The binder covers a mostly helical surface of a response regulatory domain-containing protein from Lactuca, where hydrophobic and aromatic side chains lie among positively charged ones. The binder is a nanobody, and residues are numbered sequentially along each chain rather than by an antibody scheme. Every structure and binding outcome here is a computer prediction, not a measurement.

Target sequence: MTRLRAVVVDDQRGQLMYASRMLRTSSFEVIAAVESGEAALDFLGLTGENDVKVDVDLILTDHDMTGISGYELLLELKKSELSNVPVVILSADANEERVKKCMDGGALMFLEKPLQAKDVANVYNAIVE

Starting nanobody: QVQLQESGGGLVQAGGSLRLSCKASGIILSSSLTTWYRQAPGKERELVALIDPDGEIDTVDSVKGRFTISRDNVQNTVYLEMNNLKPEDTAVYYCNAVDLRRLEHYWGQGTQVTVSS

The two are predicted to dock like this:
């Protein structure tokens, strides 16, 4: 299996650690684990004079964060030169309205926390197929 | 059948130490992602520390420097060494293992840790 390059975004440190380790012990390389949507945009070169393009295959983000939400991050990414990068939303609250909103916004998948091993496999397969 | 059995909990005075054990059968912990969680009364279950198949560890900031996770592959056991215990460490501690080949999650029944002042 080819290892895919992932950015993980979650403002709760324990959640960030867990998701990052779950990805690393599977088919992903975690190239950044950041604590805000703003930090994710900075890392990805979308907030300033940074010309360096980041080669990324997945952005895995929490929905409910201080600052910009995972949904707002999704929309910013879809407006950017990274519009083709898959975005997966994690949430403790996966009600139908929220799921529909994120999927309509272009999310690859919407997953309920906690991230499970089968979720990681499903995300990988959805990207490489 | 997979079983995770925690042991080593109990009552200890503040500043004391405990070593929790998570002994597994039916699953090989050296091929698993193993995590210690804790849950205090009225609070959400929270991650404390984890160890992956490569032996790489992470520990949450609130216990960093005081708690150490480790694995004995021969005994198929993961440990949580807890030092300089504080009353806020009082909780039920749970072992969780993720079998990365079967894509399955397993939980122990928990062990109570009570830290008195």

On the target, this surface runs from R13 to T25 and from L115 to A121. Each design below makes one or two changes to the incumbent, the best binder so far, and is compared with it.

What happens when the binder takes L33V in CDR1 and L100S in CDR3 together?

Result: The modelled interaction gets much weaker. L33 lies against the target's R21 and M22, and L100 against its T25, but the new design cannot be placed reliably. Both changes remove hydrophobic surface, and their effects cannot be separated here.

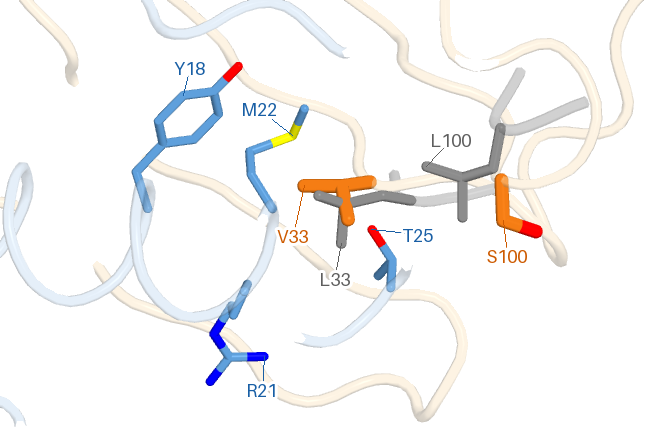
L33V and L100S near target Y18, R21, M22 and T25, with old side chains gray, new ones orange and target residues blue. Throughout, dashed lines are the polar contacts of just the one model drawn; a bond that most other predictions lack is treated as absent in the text.

How does the binder respond to L50G in CDR2?

Result: It scores far below the incumbent. Leucine rests against the target's R21, whose long stem offers a nonpolar surface. Glycine has no side chain to cover it, which may be why no dependable complex emerges.

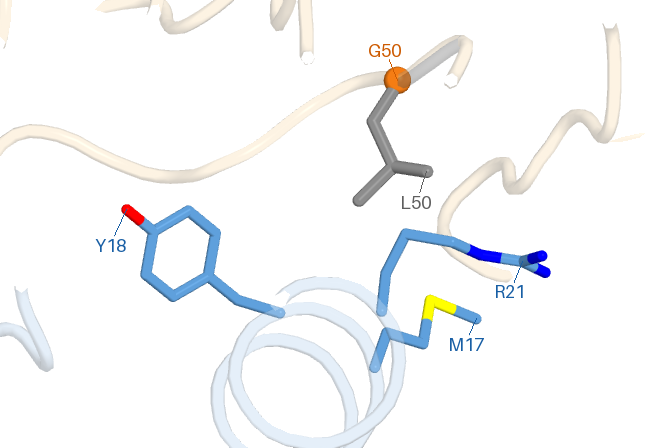
L50G laid onto the earlier pose, with target M17, Y18 and R21.

What about an acid at that position, L50D?

Result: This is predicted to be very harmful, and the binding mode becomes uncertain. Aspartate could in principle pair with the target's R21, but the binder's D52, E56 and D58 already do. Both substitutions suggest that position 50 needs hydrophobic bulk.

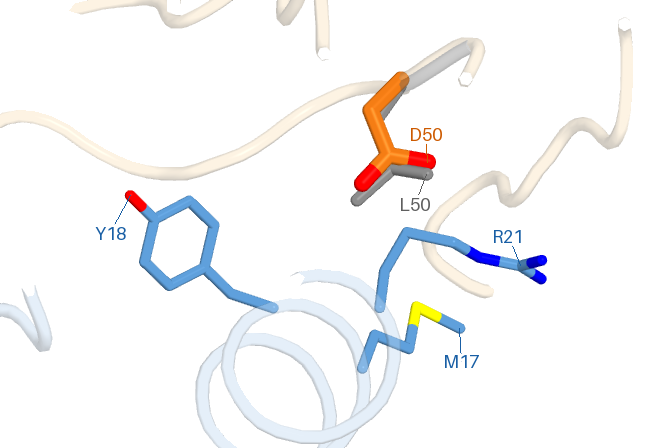
L50D laid onto the earlier pose, with target M17, Y18 and R21.

What does D58E, one extra methylene in CDR2, do?

Result: The modelled interaction weakens. Aspartate touches the target's M17 and forms a salt bridge with R21, while glutamate keeps only the M17 contact. The binder's L47 and L50 gain contacts with target G14 and M17 respectively, but its D52 no longer nestles against R21. The same charge at a longer reach apparently fits less well.

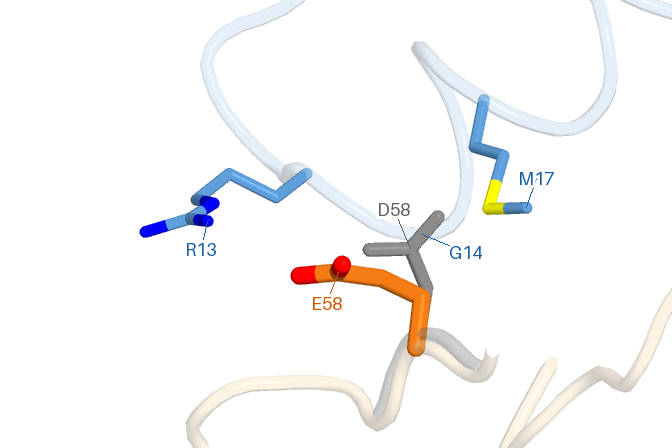
D58E with the old binder laid onto the new pose, beside target R13, G14 and M17.

How do V98L and L100M fare together in CDR3?

Result: The pair scores far below the incumbent. V98 meets the target's M22 and L100 its T25, whereas the variant has no trustworthy placement. Both replacements are hydrophobic, so shape may matter at one or both sites.

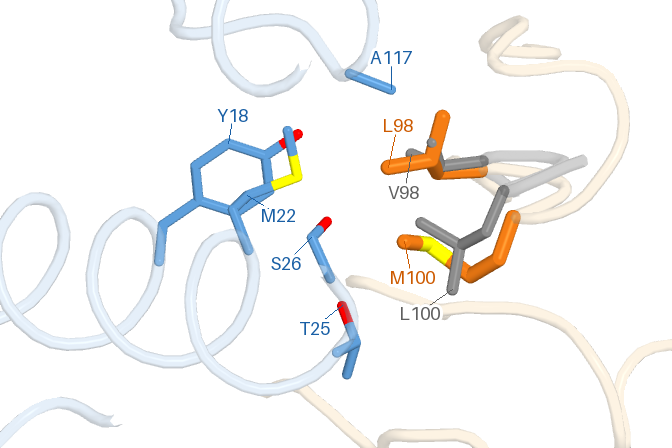
V98L and L100M with target Y18, M22, T25, S26 and A117.

What follows from I28S in CDR1?

Result: The change is predicted to be helpful, and this design becomes the incumbent. Neither isoleucine nor serine makes lasting contact with the target, so contacts do not explain the gain.

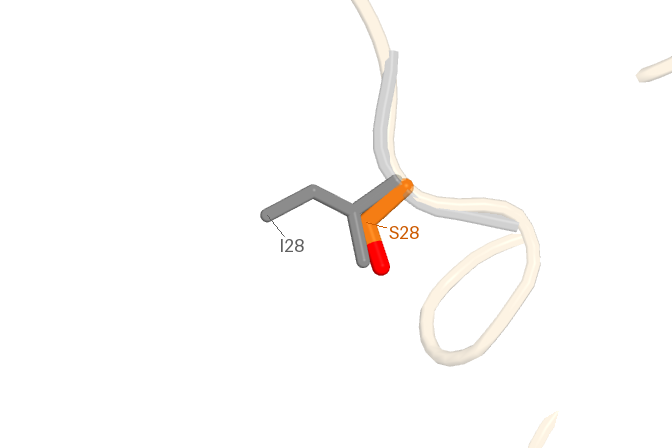
I28S, with no target residue close enough to draw.

With S28 carried forward, what is the effect of L33I?

Result: The modelled interaction gets much weaker. Leucine's fit against the target's R21 and M22 gives way to an uncertain complex. Isoleucine has the same atoms but branches nearer the backbone, as does the valine tried earlier, and that shape may not suit this spot.

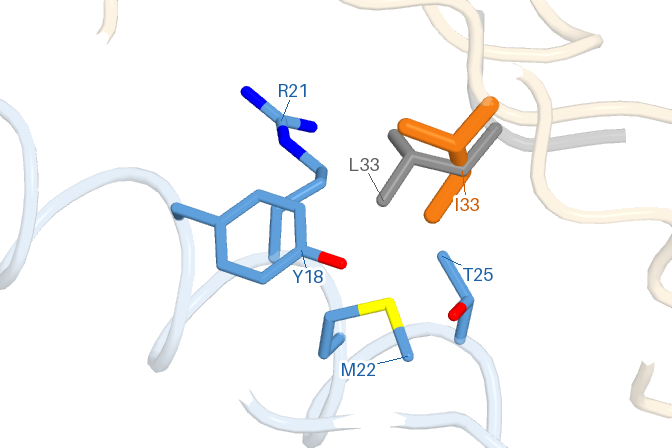
L33I with target Y18, R21, M22 and T25.

How does H105N in CDR3 compare?

Result: It scores below the incumbent. Asparagine keeps histidine's contact with the target's Q116 and its hydrogen bond to the A117 backbone, and adds a hydrogen bond to Y18. The binder's L50 and W107 also reach target Y18 and P114 respectively. However, binder D58 loses its salt bridge to R21 and D52 loses touch with T25, losses that may outweigh the gains.

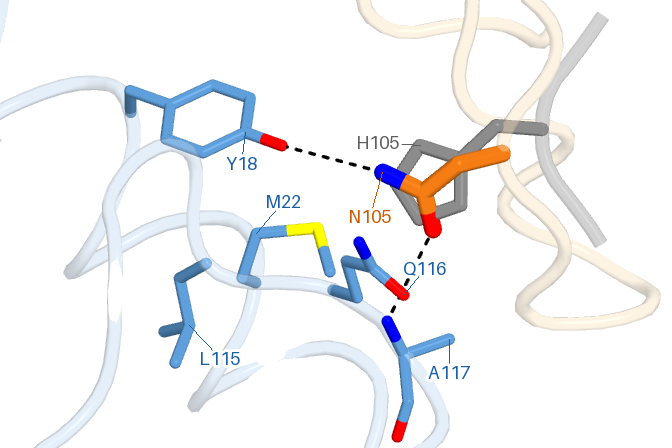
H105N with target Y18, M22, L115, Q116 and A117.

What happens when T35L in CDR1 is combined with L100S?

Result: The modelled interaction gets stronger, and the new incumbent carries both changes. Threonine only grazes the target's Y18, while leucine settles against it, a natural partner for an aromatic ring. S100 trades leucine's nonpolar contact with target T25 for a hydrogen bond to its backbone. Elsewhere, binder L103 reaches A121, L47 leaves Y18, and D52 sits less closely against R21 and T25. This design alone cannot apportion the credit.

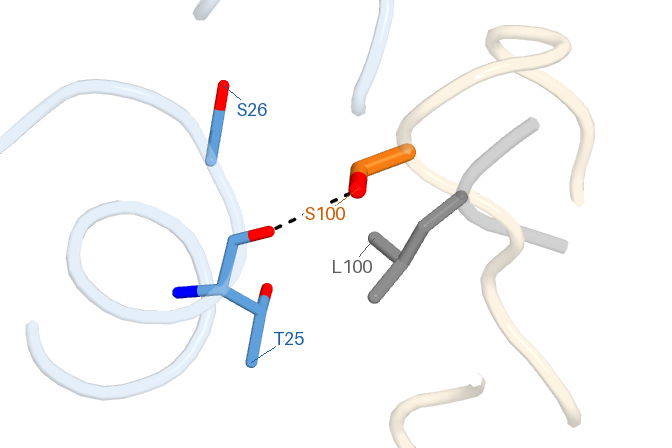
L100S with target T25 and S26.

What if the binder keeps S100 and reverts position 35 with L35T?

Result: The reversal is predicted to be very harmful. Without leucine against the target's Y18, no reliable arrangement is found. Threonine is probably too short and polar to cover the ring, which points to L35 as the source of the previous gain.

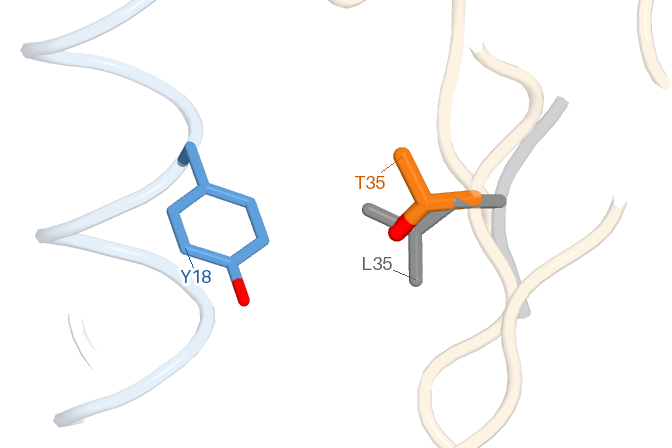
L35T with target Y18.

And if it keeps L35 and takes S100L instead?

Result: This design scores above the incumbent and replaces it. Leucine gives up the backbone hydrogen bond and lies against the target's T25 again. Binder D52 regains its close fit with R21 and T25, although L103 loses A121. Nonpolar contact seems worth more here than the hydrogen bond. S28 and L35 carry forward.

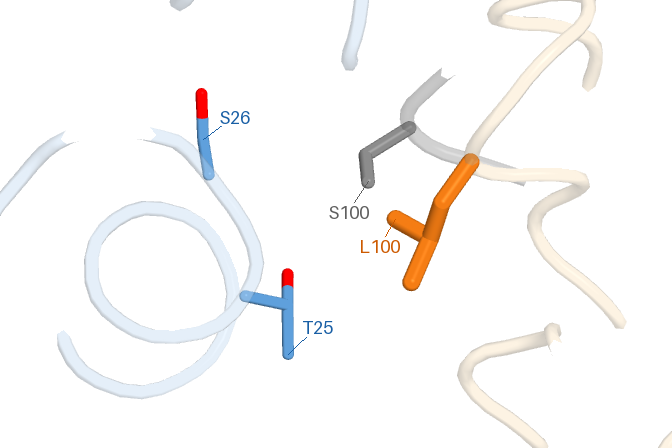
S100L with target T25 and S26.

What does D58T do to the binder's CDR2 contacts?

Result: The modelled interaction gets weaker. Threonine still touches the target's M17, but the salt bridge with R21 becomes a hydrogen bond. Binder E56 gains a backbone hydrogen bond with R21, while D52 loses T25. Taken with D58E, this suggests that both aspartate's charge and its length matter.

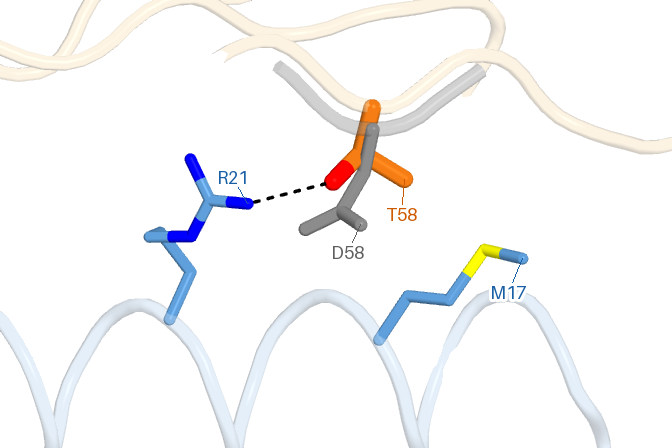
D58T with target M17 and R21.

How do E56L in CDR2 and V98Q in CDR3 work out together?

Result: The design falls far below the incumbent. L56 leans on the target's R21, which glutamate only brushes in the incumbent. Q98 keeps valine's M22 contact, reaches Q116 and hydrogen-bonds to the A117 backbone, and binder L103 gains A121. Yet binder H105 loses its own bond to A117, L33 loses R21, and L100 loses T25. New contacts seem to displace established ones, though neither change can be blamed alone.

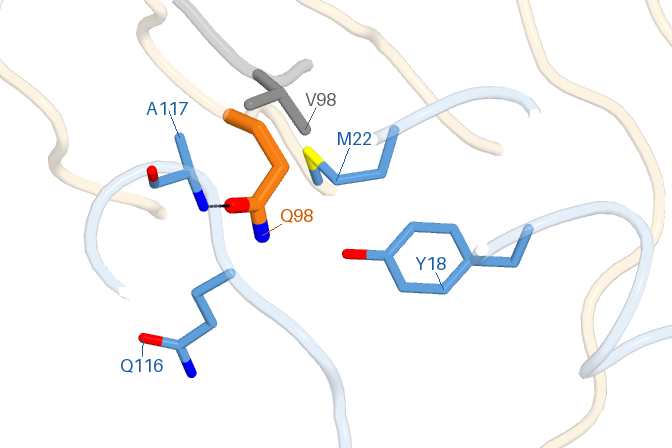
V98Q with target Y18, M22, Q116 and A117.

What comes of pairing D52G with I57L in CDR2?

Result: The combination is predicted to be very harmful and leaves the complex unresolved. D52 contacts the target's T25 and forms a salt bridge with R21, whereas I57 hardly reaches R21. Losing the aspartate is the likelier cause, but it is not tested alone.

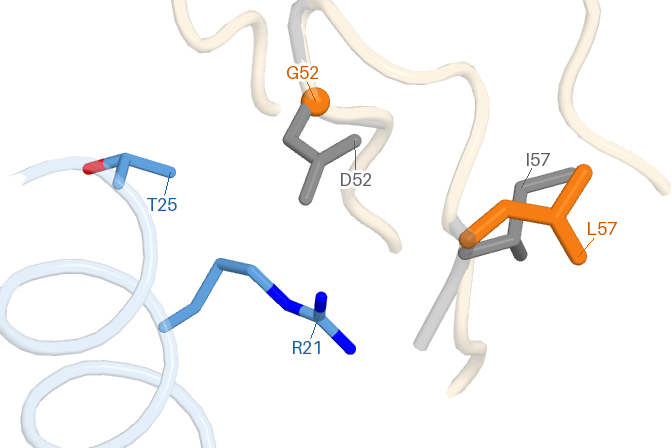
D52G and I57L laid onto the earlier pose, with target R21 and T25.

What is the effect of L33Y together with H105L?

Result: The modelled interaction becomes much weaker, with no credible placement. Tyrosine may crowd the space L33 fills beside the target's R21 and M22. Leucine lacks the polar side chain of H105, which in the incumbent hydrogen-bonds to target Q116 and the A117 backbone. Either change could be responsible.

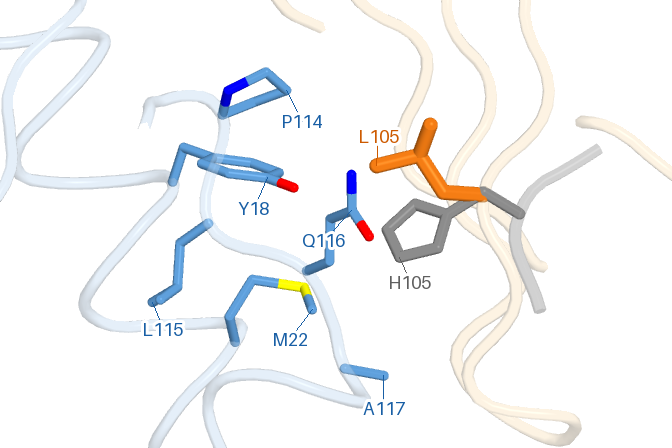
H105L with target Y18, M22, P114, L115, Q116 and A117.

The best design overall carries I28S and T35L. It scores far above the starting nanobody, and its interface is predicted with confidence.

Final nanobody: QVQLQESGGGLVQAGGSLRLSCKASGISLSSSLTLWYRQAPGKERELVALIDPDGEIDTVDSVKGRFTISRDNVQNTVYLEMNNLKPEDTAVYYCNAVDLRRLEHYWGQGTQVTVSS

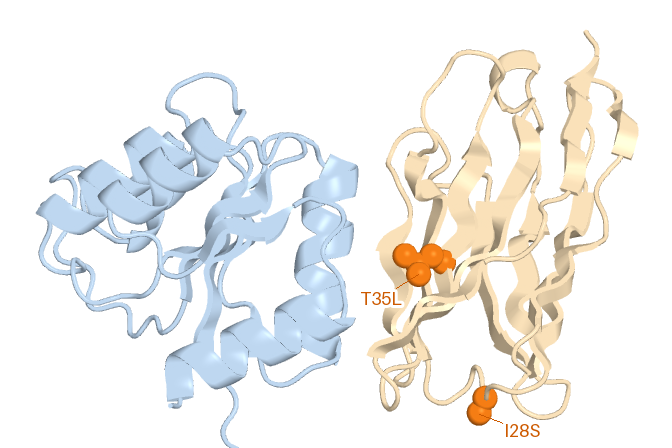
The whole final complex, with the target pale blue, the binder pale orange and side chains that differ from the start as orange spheres.

Against this target, the predictions favor well-fitted hydrophobic side chains on the binder: L35 against the target's Y18, L33 against R21 and M22, L50 along R21, V98 against M22, and L100 against T25. Binder L47 covers target G14 and M17, and L103 covers A117 and K118, though neither is varied here.

Around these, the predictions favor short acids at binder positions 52 and 58 to pair with the target's R21, and histidine at 105 to hydrogen-bond with Q116 and the A117 backbone. Framework D61 adds a salt bridge to target R13, and serine is preferred to isoleucine at binder position 28 for reasons the contacts do not reveal. They disfavor shrinking or charging position 50, reshaping leucine 33, lengthening or neutralizing aspartate 58, and adding hydrogen bonds at the expense of existing salt bridges or hydrophobic contacts.